Scientist: The target is phosphoribosyl-AMP cyclohydrolase, with this sequence: MAFDPATLRYDDRGLIPAIAQDHASGAVLMLAWMNAAAVAATLASGQVTYWSRSRQAFWVKGETSGHRQRLVEMRLDCDRDCLLLLVEQTGPACHTNRQSCFYTALRDGAEAEILAPLA

The starting minibinder is: SEEELRRKLFEGYVALFFMYMSAFERAARRGDDEEVERLYRILETILRFFERFVRSGPEENEEEERFLEYFKRRIEEYRRIAEERRRRNQ

Predicted structure:
């Protein structure tokens, strides 16, 4: 492999933001964080692996719930400081049982929920 | 700093290796040959990323080299385990 995760631009905590997007629908699902090892693990396993700041540990998305994100393609942005993950999402991406973590819209000066929890 | 950032990235790789090595050993103990093969391939790929990381450093780092050598030896052991189980399943 020619790509080196160390060439990405990490913040001062060694993390890069990663946006997960449903490959089929185009829906933006969530944003989470990766260190270089999480990037490597995601590429190596094909299963999206994030780094949890609060737990100081890796988490393989959906390992417990079964709501996994299979990596279709990883893209880096023009400044190399953000990743886009095109994924095949099994079940809801959000812990609230919704398709996306972006389920609240700001409209007409108020909050409006635009995605209901899935059955 | 660049040195502090590199240290954090290095520690991330080390943590990742031990997580997957533990998973491999558990799969091997329970006889999960399909999982053993899968985890070996993941570890082999992570090793290639880690080796590139170590070699890309601005200068030789003795600790990074010792860990690289250690992981190479352990993953070679895992290769033999996976190969033996593959042969038995034929």
């Amino acid at each position: 492999m020619a790509f080196d995760p160390a060439t990405l631009r990490y913040d001062d905590r060694g993390l890069i933001p990663a946006i997960a997007q449903d490959h089929a629908s185009g829906a933006v699902l969530m944003l989470a964080w990766m260190n270089a090892a999480a990037v490597a693990a995601t590429l190596a396993s094909g299963q999206v692996t994030y780094w949890s700041r609060s737990r100081q540990a890796f988490w393989v998305k959906g390992e417990t719930s079964g709501h996994r994100q299979r990596l279709v393609e990883m893209r880096l942005d023009c400044d190399r400081d953000c990743l886009l993950l095109l994924v095949e999402q099994t079940g809801p991406a959000c812990h609230t049982n919704r398709q996306s973590c972006f389920y609240t819209a700001l409209r007409d000066g108020a909050e409006a929920e635009i995605l209901a929890p899935l059955a | 700093s660049e040195e502090e950032l590199r240290r954090k990235l290095f520690e991330g790789y080390v943590a990742l290796f031990f997580m997957y090595m533990s998973a491999f050993e558990r799969a091997a103990r329970r006889g999960d040959d399909e999982e053993v093969e899968r985890l070996y391939r993941i570890l082999e790929t992570i090793l290639r990323f880690f080796e590139r990381f170590v070699r890309s450093g601005p200068e030789e780092n003795e600790e990074e080299e010792r860990f690289l050598e250690y992981f190479k030896r352990r993953i070679e052991e895992y290769r033999r385990i996976a190969e033996e189980r593959r042969r038995r399943n034929q």

Colleague: All structures and outcomes here are model predictions rather than experimental measurements.

Scientist: What does Y20→T + I42→S do to the starting binder?

Colleague: Predicted binding is much weaker, so the start remains the baseline. Binder I42, in helix 2, rests against target A44 and S45, while Y20, in helix 1, grazes target A41 and S45. With smaller polar side chains, no reliable pose emerges, possibly because nonpolar cover over this target helix is lost.

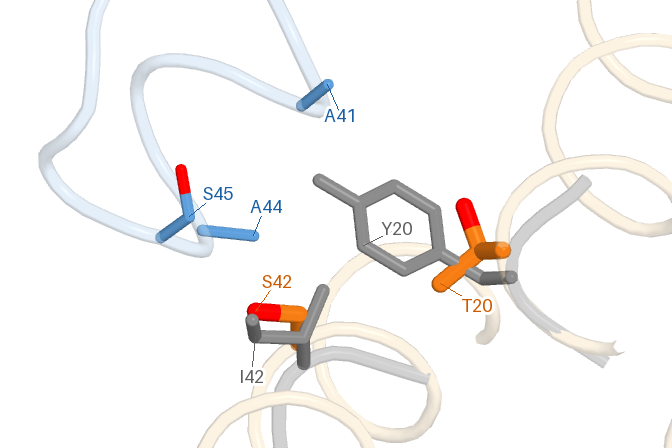
Y20→T + I42→S near target A41, A44 and S45, with old side chains gray, new ones orange and target residues blue. These views use one predicted model apiece and draw its polar contacts as dashes; the text follows the consensus of the predictions, so the two can differ.

Scientist: How about G12→D + F17→L + S56→G + N89→S?

Colleague: This design scores above the baseline and replaces it. In helix 1, G12 only skims target N35, A37 and F58, whereas aspartate hydrogen-bonds to N35 and lies against target W51 and F58. The other new residues make no lasting target contact, so D12 is the likeliest contributor, though its effect is not isolated.

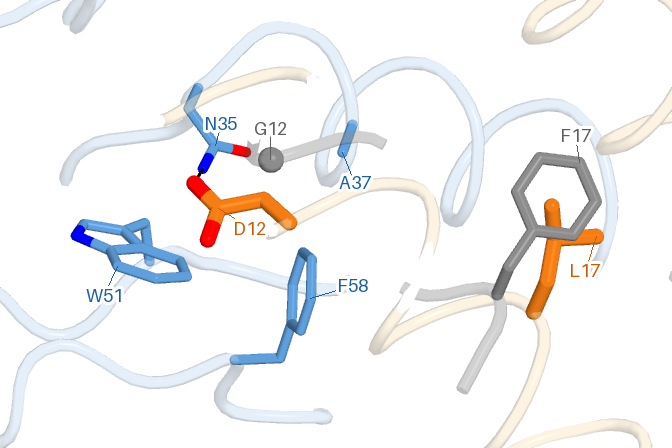
G12→D + F17→L, with target N35, A37, W51 and F58.

Scientist: And L9→P + R38→M + I46→L + F49→W?

Colleague: It is a far poorer predicted binder and is dropped. In the baseline, L9 meets target A36 and A37, I46 meets target A44, and F49 nestles among target P5, A40 and L43. The variant cannot be placed with confidence. Proline may disrupt helix 1, and tryptophan may crowd the phenylalanine's site.

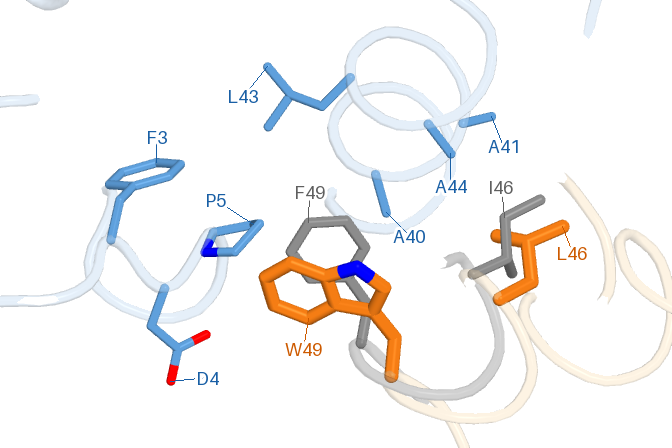
I46→L + F49→W, with target P5, A40, L43 and A44.

Scientist: What happens with T45→R alone?

Colleague: It is predicted to boost binding and is carried forward. Like threonine, arginine at this helix 2 position leans on target A44, but it also hydrogen-bonds to that residue's backbone. Its long stem probably preserves the packing while its tip reaches a polar partner.

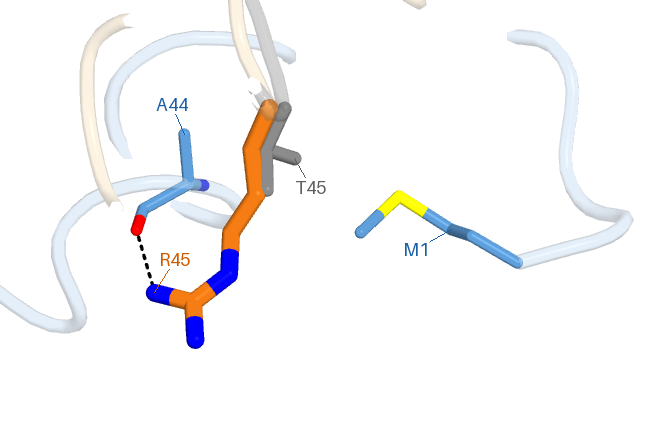
T45→R beside target M1 and A44.

Scientist: What about Y13→F, in helix 1?

Colleague: That design scores far below the baseline, so tyrosine stays. Y13 sits against target A37 and A40, and phenylalanine yields no dependable pose. Only the hydroxyl is removed, which suggests it matters, but the contacts do not explain why.

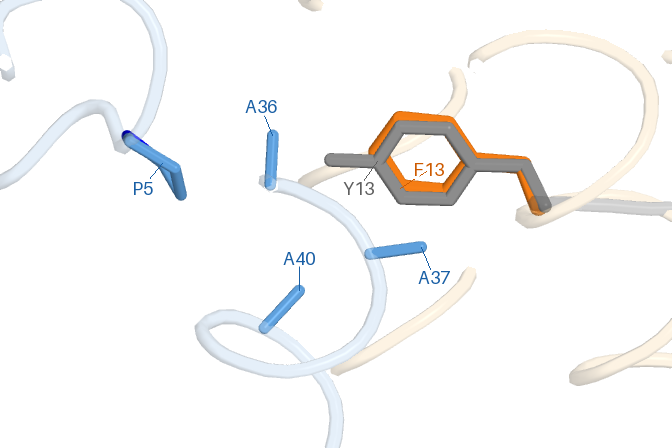
Y13→F overlaid on the baseline pose, with target P5, A36, A37 and A40.

Scientist: How does E2→A + L16→A + P58→E fare?

Colleague: It is predicted to destabilize the complex greatly, and the baseline stands. L16, in helix 1, spans target A37, A41 and F58, while alanine reaches only F58. Binder positions 2 and 58 have no stable target contact before or after, so lost hydrophobic packing at 16 is the plausible cause.

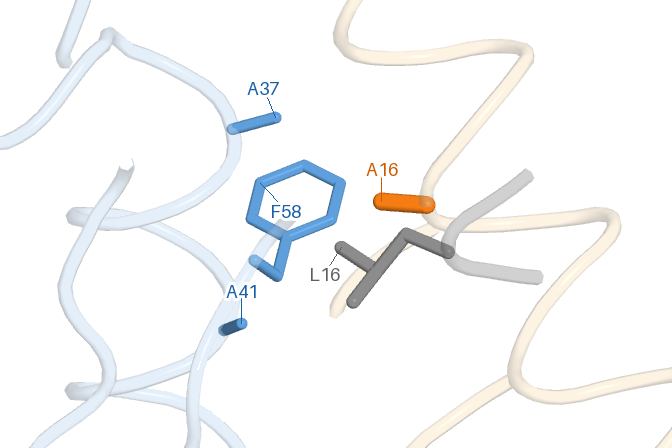
L16→A, with target A37, A41 and F58.

Scientist: And A15→M + A23→K, both in helix 1?

Colleague: Predicted binding is stronger, making this the baseline. A15 hardly reaches target F58, but flexible methionine settles against the rings of target W51 and F58. K23 forms a salt bridge with target E63, where alanine had no regular partner. Binder D12 loses its contact with target F58. Either replacement, or both, could supply the gain.

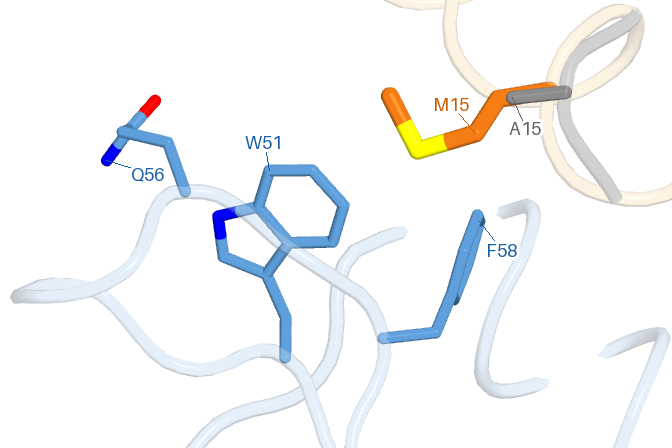
A15→M near target W51, Q56 and F58.

Scientist: What comes of L5→E + D12→G?

Colleague: The pair is predicted to diminish binding sharply and is not kept. L5, early in helix 1, touches target R13, while glutamate holds no contact despite its complementary charge. Glycine gives up the hydrogen bond to target N35. That fits a useful role for D12, although the two losses cannot be separated.

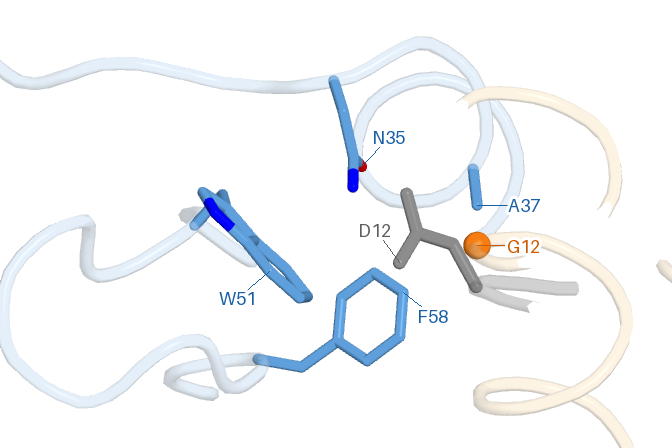
D12→G, with target N35, A37, W51 and F58.

Scientist: What about L16→Y + R45→I + F49→L + R52→I?

Colleague: It scores far below the baseline, which stays. The replaced binder residues are all engaged: L16 and F49 fill nonpolar sites, R45 bonds to the backbone of target A44, and R52, in helix 2, to that of target A2 and F3. No trustworthy pose remains. Isoleucine cannot make those side-chain hydrogen bonds, and the other replacements may fit poorly.

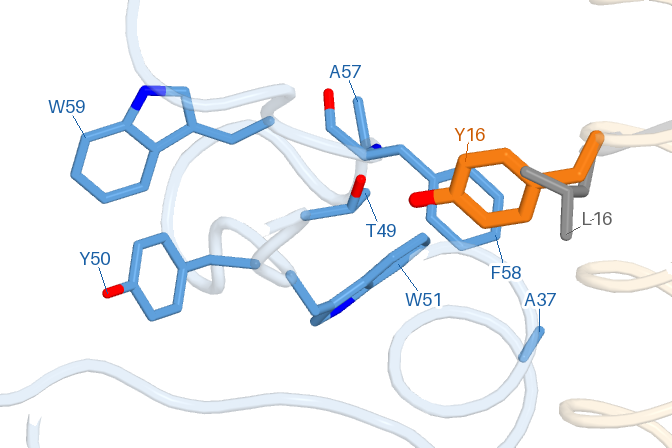
L16→Y overlaid on the baseline pose, near target A37, T49, W51 and F58.

Scientist: And D12→R + F49→Y?

Colleague: Predicted binding is much weaker, so neither is adopted. D12's bond to target N35 and F49's fit against target P5, A40 and L43 give way to an uncertain placement. Arginine reverses the charge and adds length, while tyrosine brings a hydroxyl to a nonpolar site. Either could be responsible.

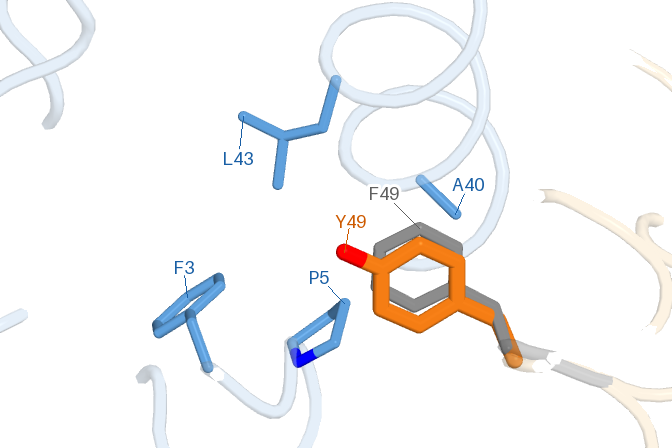
F49→Y overlaid on the baseline pose, with target F3, P5, A40 and L43.

Scientist: How does L16→A + R52→A compare?

Colleague: It is a much poorer predicted binder, leaving the baseline unchanged. Alanine at 16 again keeps target F58 but loses A37 and A41. Alanine at 52 forfeits the backbone bonds to target A2 and F3 and merely brushes D4. Both positions seem to need more reach.

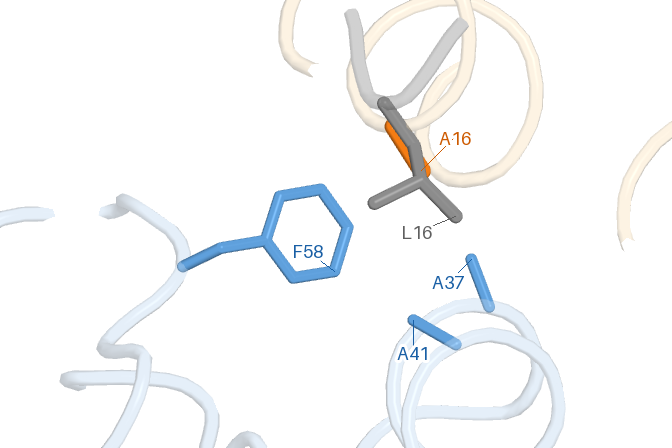
L16→A beside target A37, A41 and F58.

Scientist: What does L9→Q + F18→R + D33→N do?

Colleague: It is predicted to stabilize the complex and becomes the baseline. L9 contacts target A36 and A37, and glutamine retains only A36. Binder positions 18 and 33 have no persistent target partner either way. Elsewhere, L5 lets go of target R13, and I42 of target A44, so the contacts do not account for the gain.

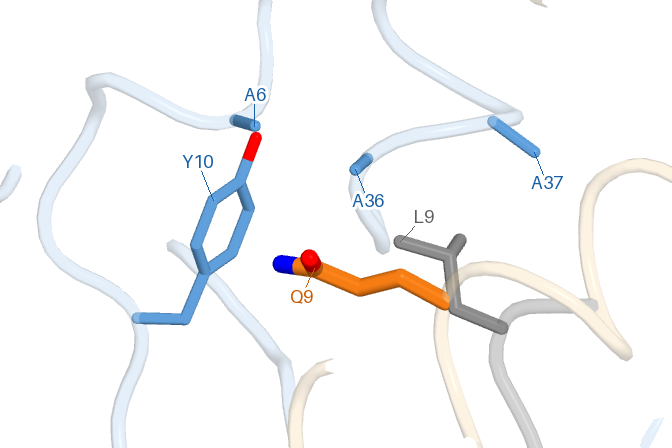
L9→Q, with target A6, Y10, A36 and A37.

Scientist: And D12→G + L16→D + Y20→I?

Colleague: This design scores far lower and is discarded. It removes the side chain bonded to target N35, puts a charge where leucine covers target A37, A41 and F58, and replaces a tyrosine that skims target S45 and V60. Its pose is unresolved. Burying aspartate against a nonpolar surface would probably be costly.

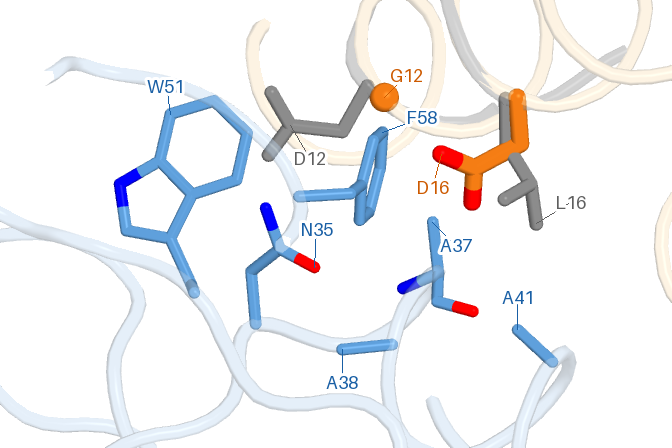
D12→G + L16→D overlaid on the baseline pose, near target N35, A37, A41 and F58.

Scientist: What about E2→P + R6→H + I42→V?

Colleague: Predicted binding is essentially unchanged, and the baseline is retained. Binder positions 2 and 6 remain without firm target contacts. I42 touches target S45, and valine touches both A44 and S45, so a slightly smaller branched hydrophobe appears acceptable here.

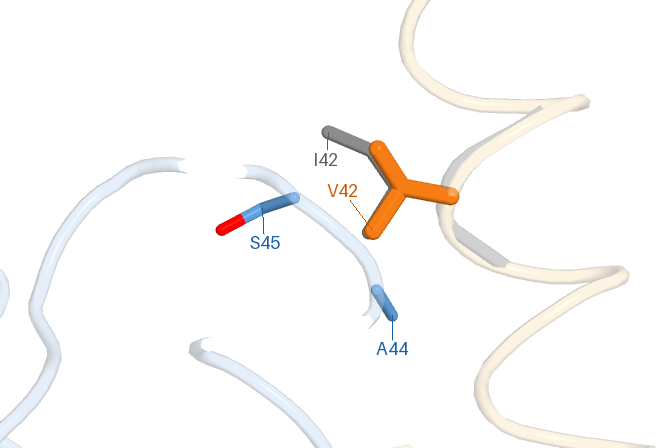
I42→V beside target A44 and S45.

Scientist: How does Q9→R + M15→F + L16→W + R45→W fare?

Colleague: It is predicted to diminish binding greatly and is set aside. In the baseline, Q9 meets target A36, M15 and L16 share target F58, and R45 bonds to target A44. The variant finds no convincing pose. Bulky rings at 15 and 16 may crowd each other, and the arginine that supplies the backbone bond is gone.

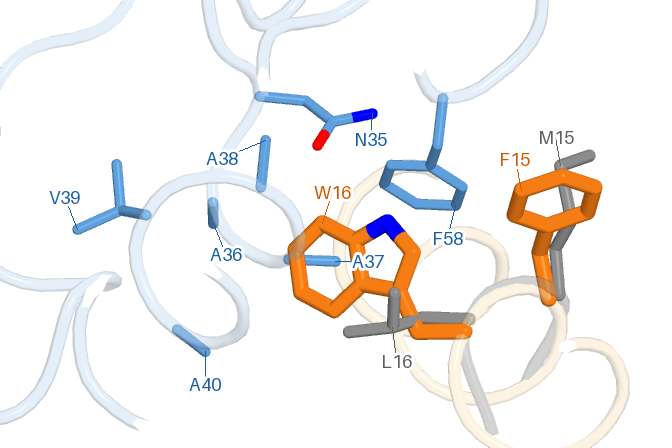
M15→F + L16→W overlaid on the baseline pose, near target N35, A37, A40 and F58.

Scientist: And Y13→I + L16→M + K23→H?

Colleague: Predicted binding is far weaker, so the baseline holds. Methionine keeps leucine's target partners, but isoleucine at 13 loses target A40 and scarcely reaches A37. Histidine, shorter than lysine and mostly neutral, trades the salt bridge with target E63 for a glancing touch. Those losses are the likelier causes.

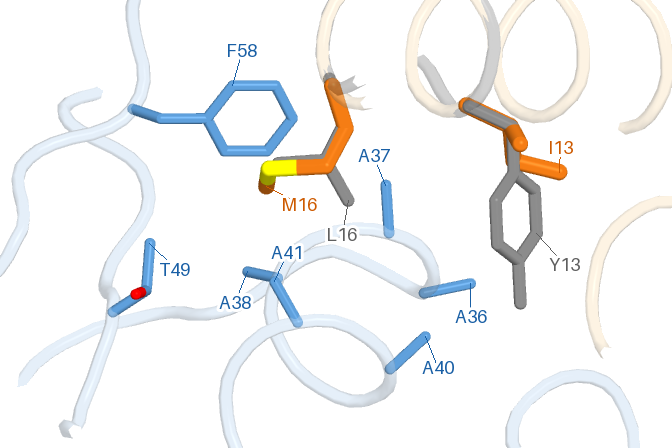
Y13→I + L16→M, with target A37, A40, A41 and F58.

Scientist: What happens with L16→F + I46→M + F53→I?

Colleague: The design scores far below the baseline and is rejected. Phenylalanine at 16 keeps leucine's partners and adds target T49. In helix 2, position 46 goes from grazing target A44 to resting on A41, while 53 loses a faint touch on target D4 and keeps one on A6. These contacts leave the drop unexplained, and touching more residues need not mean a better fit.

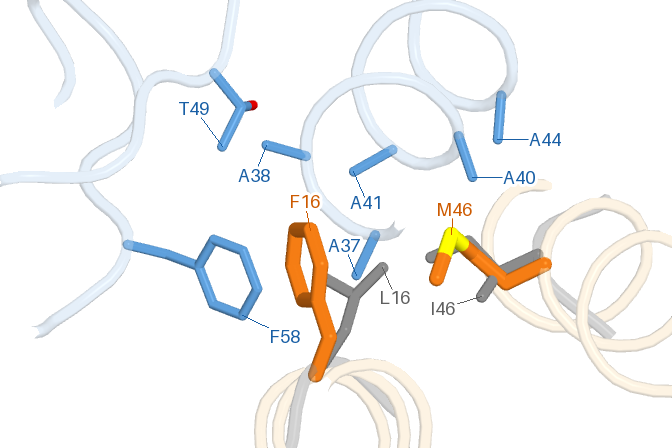
L16→F + I46→M, with target A37, A41, A44, T49 and F58.

Scientist: Which design is best overall?

Colleague: The one carrying L9→Q + G12→D + A15→M + F17→L + F18→R + A23→K + D33→N + T45→R + S56→G + N89→S. It is a far better predicted binder than the start, with a confidently modelled interface.

Its sequence is: SEEELRRKQFEDYVMLLRMYMSKFERAARRGDNEEVERLYRILERILRFFERFVRGGPEENEEEERFLEYFKRRIEEYRRIAEERRRRSQ

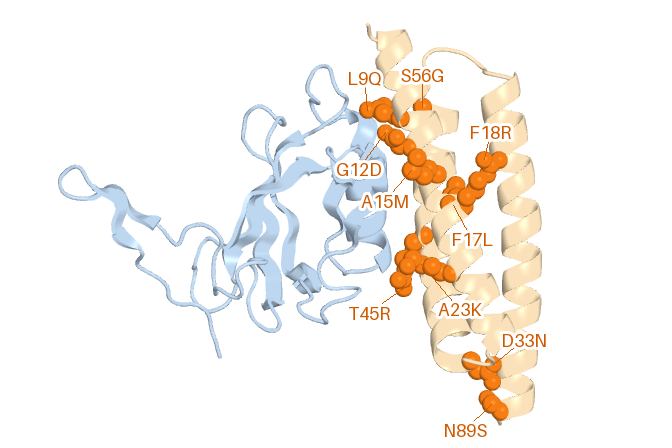
The final complex, with the target pale blue, the binder pale orange and side chains that differ from the start as orange spheres.

Scientist: So what does this target want from a binder?

Colleague: The predictions favor closely fitted side chains over its alanine-rich helix: binder Y13 on target A37 and A40, L16 across target A37, A41 and nearby F58, and F49 among target P5, A40 and L43. Binder M15 covers target W51 and F58, with M19 also on F58, and either isoleucine or valine seems to suit position 42.

Around that core, they favor polar side chains with definite partners: D12 for target N35, K23 for target E63, and arginines at 45 and 52 for the target backbone at A44 and F3.

They disfavor removing the hydroxyl of binder Y13. Designs that shrink, enlarge or charge L16, or replace D12 or F49, also fare much worse, though those replacements always come with others. The safer choice is to preserve the core's size and chemistry and keep the polar links around it.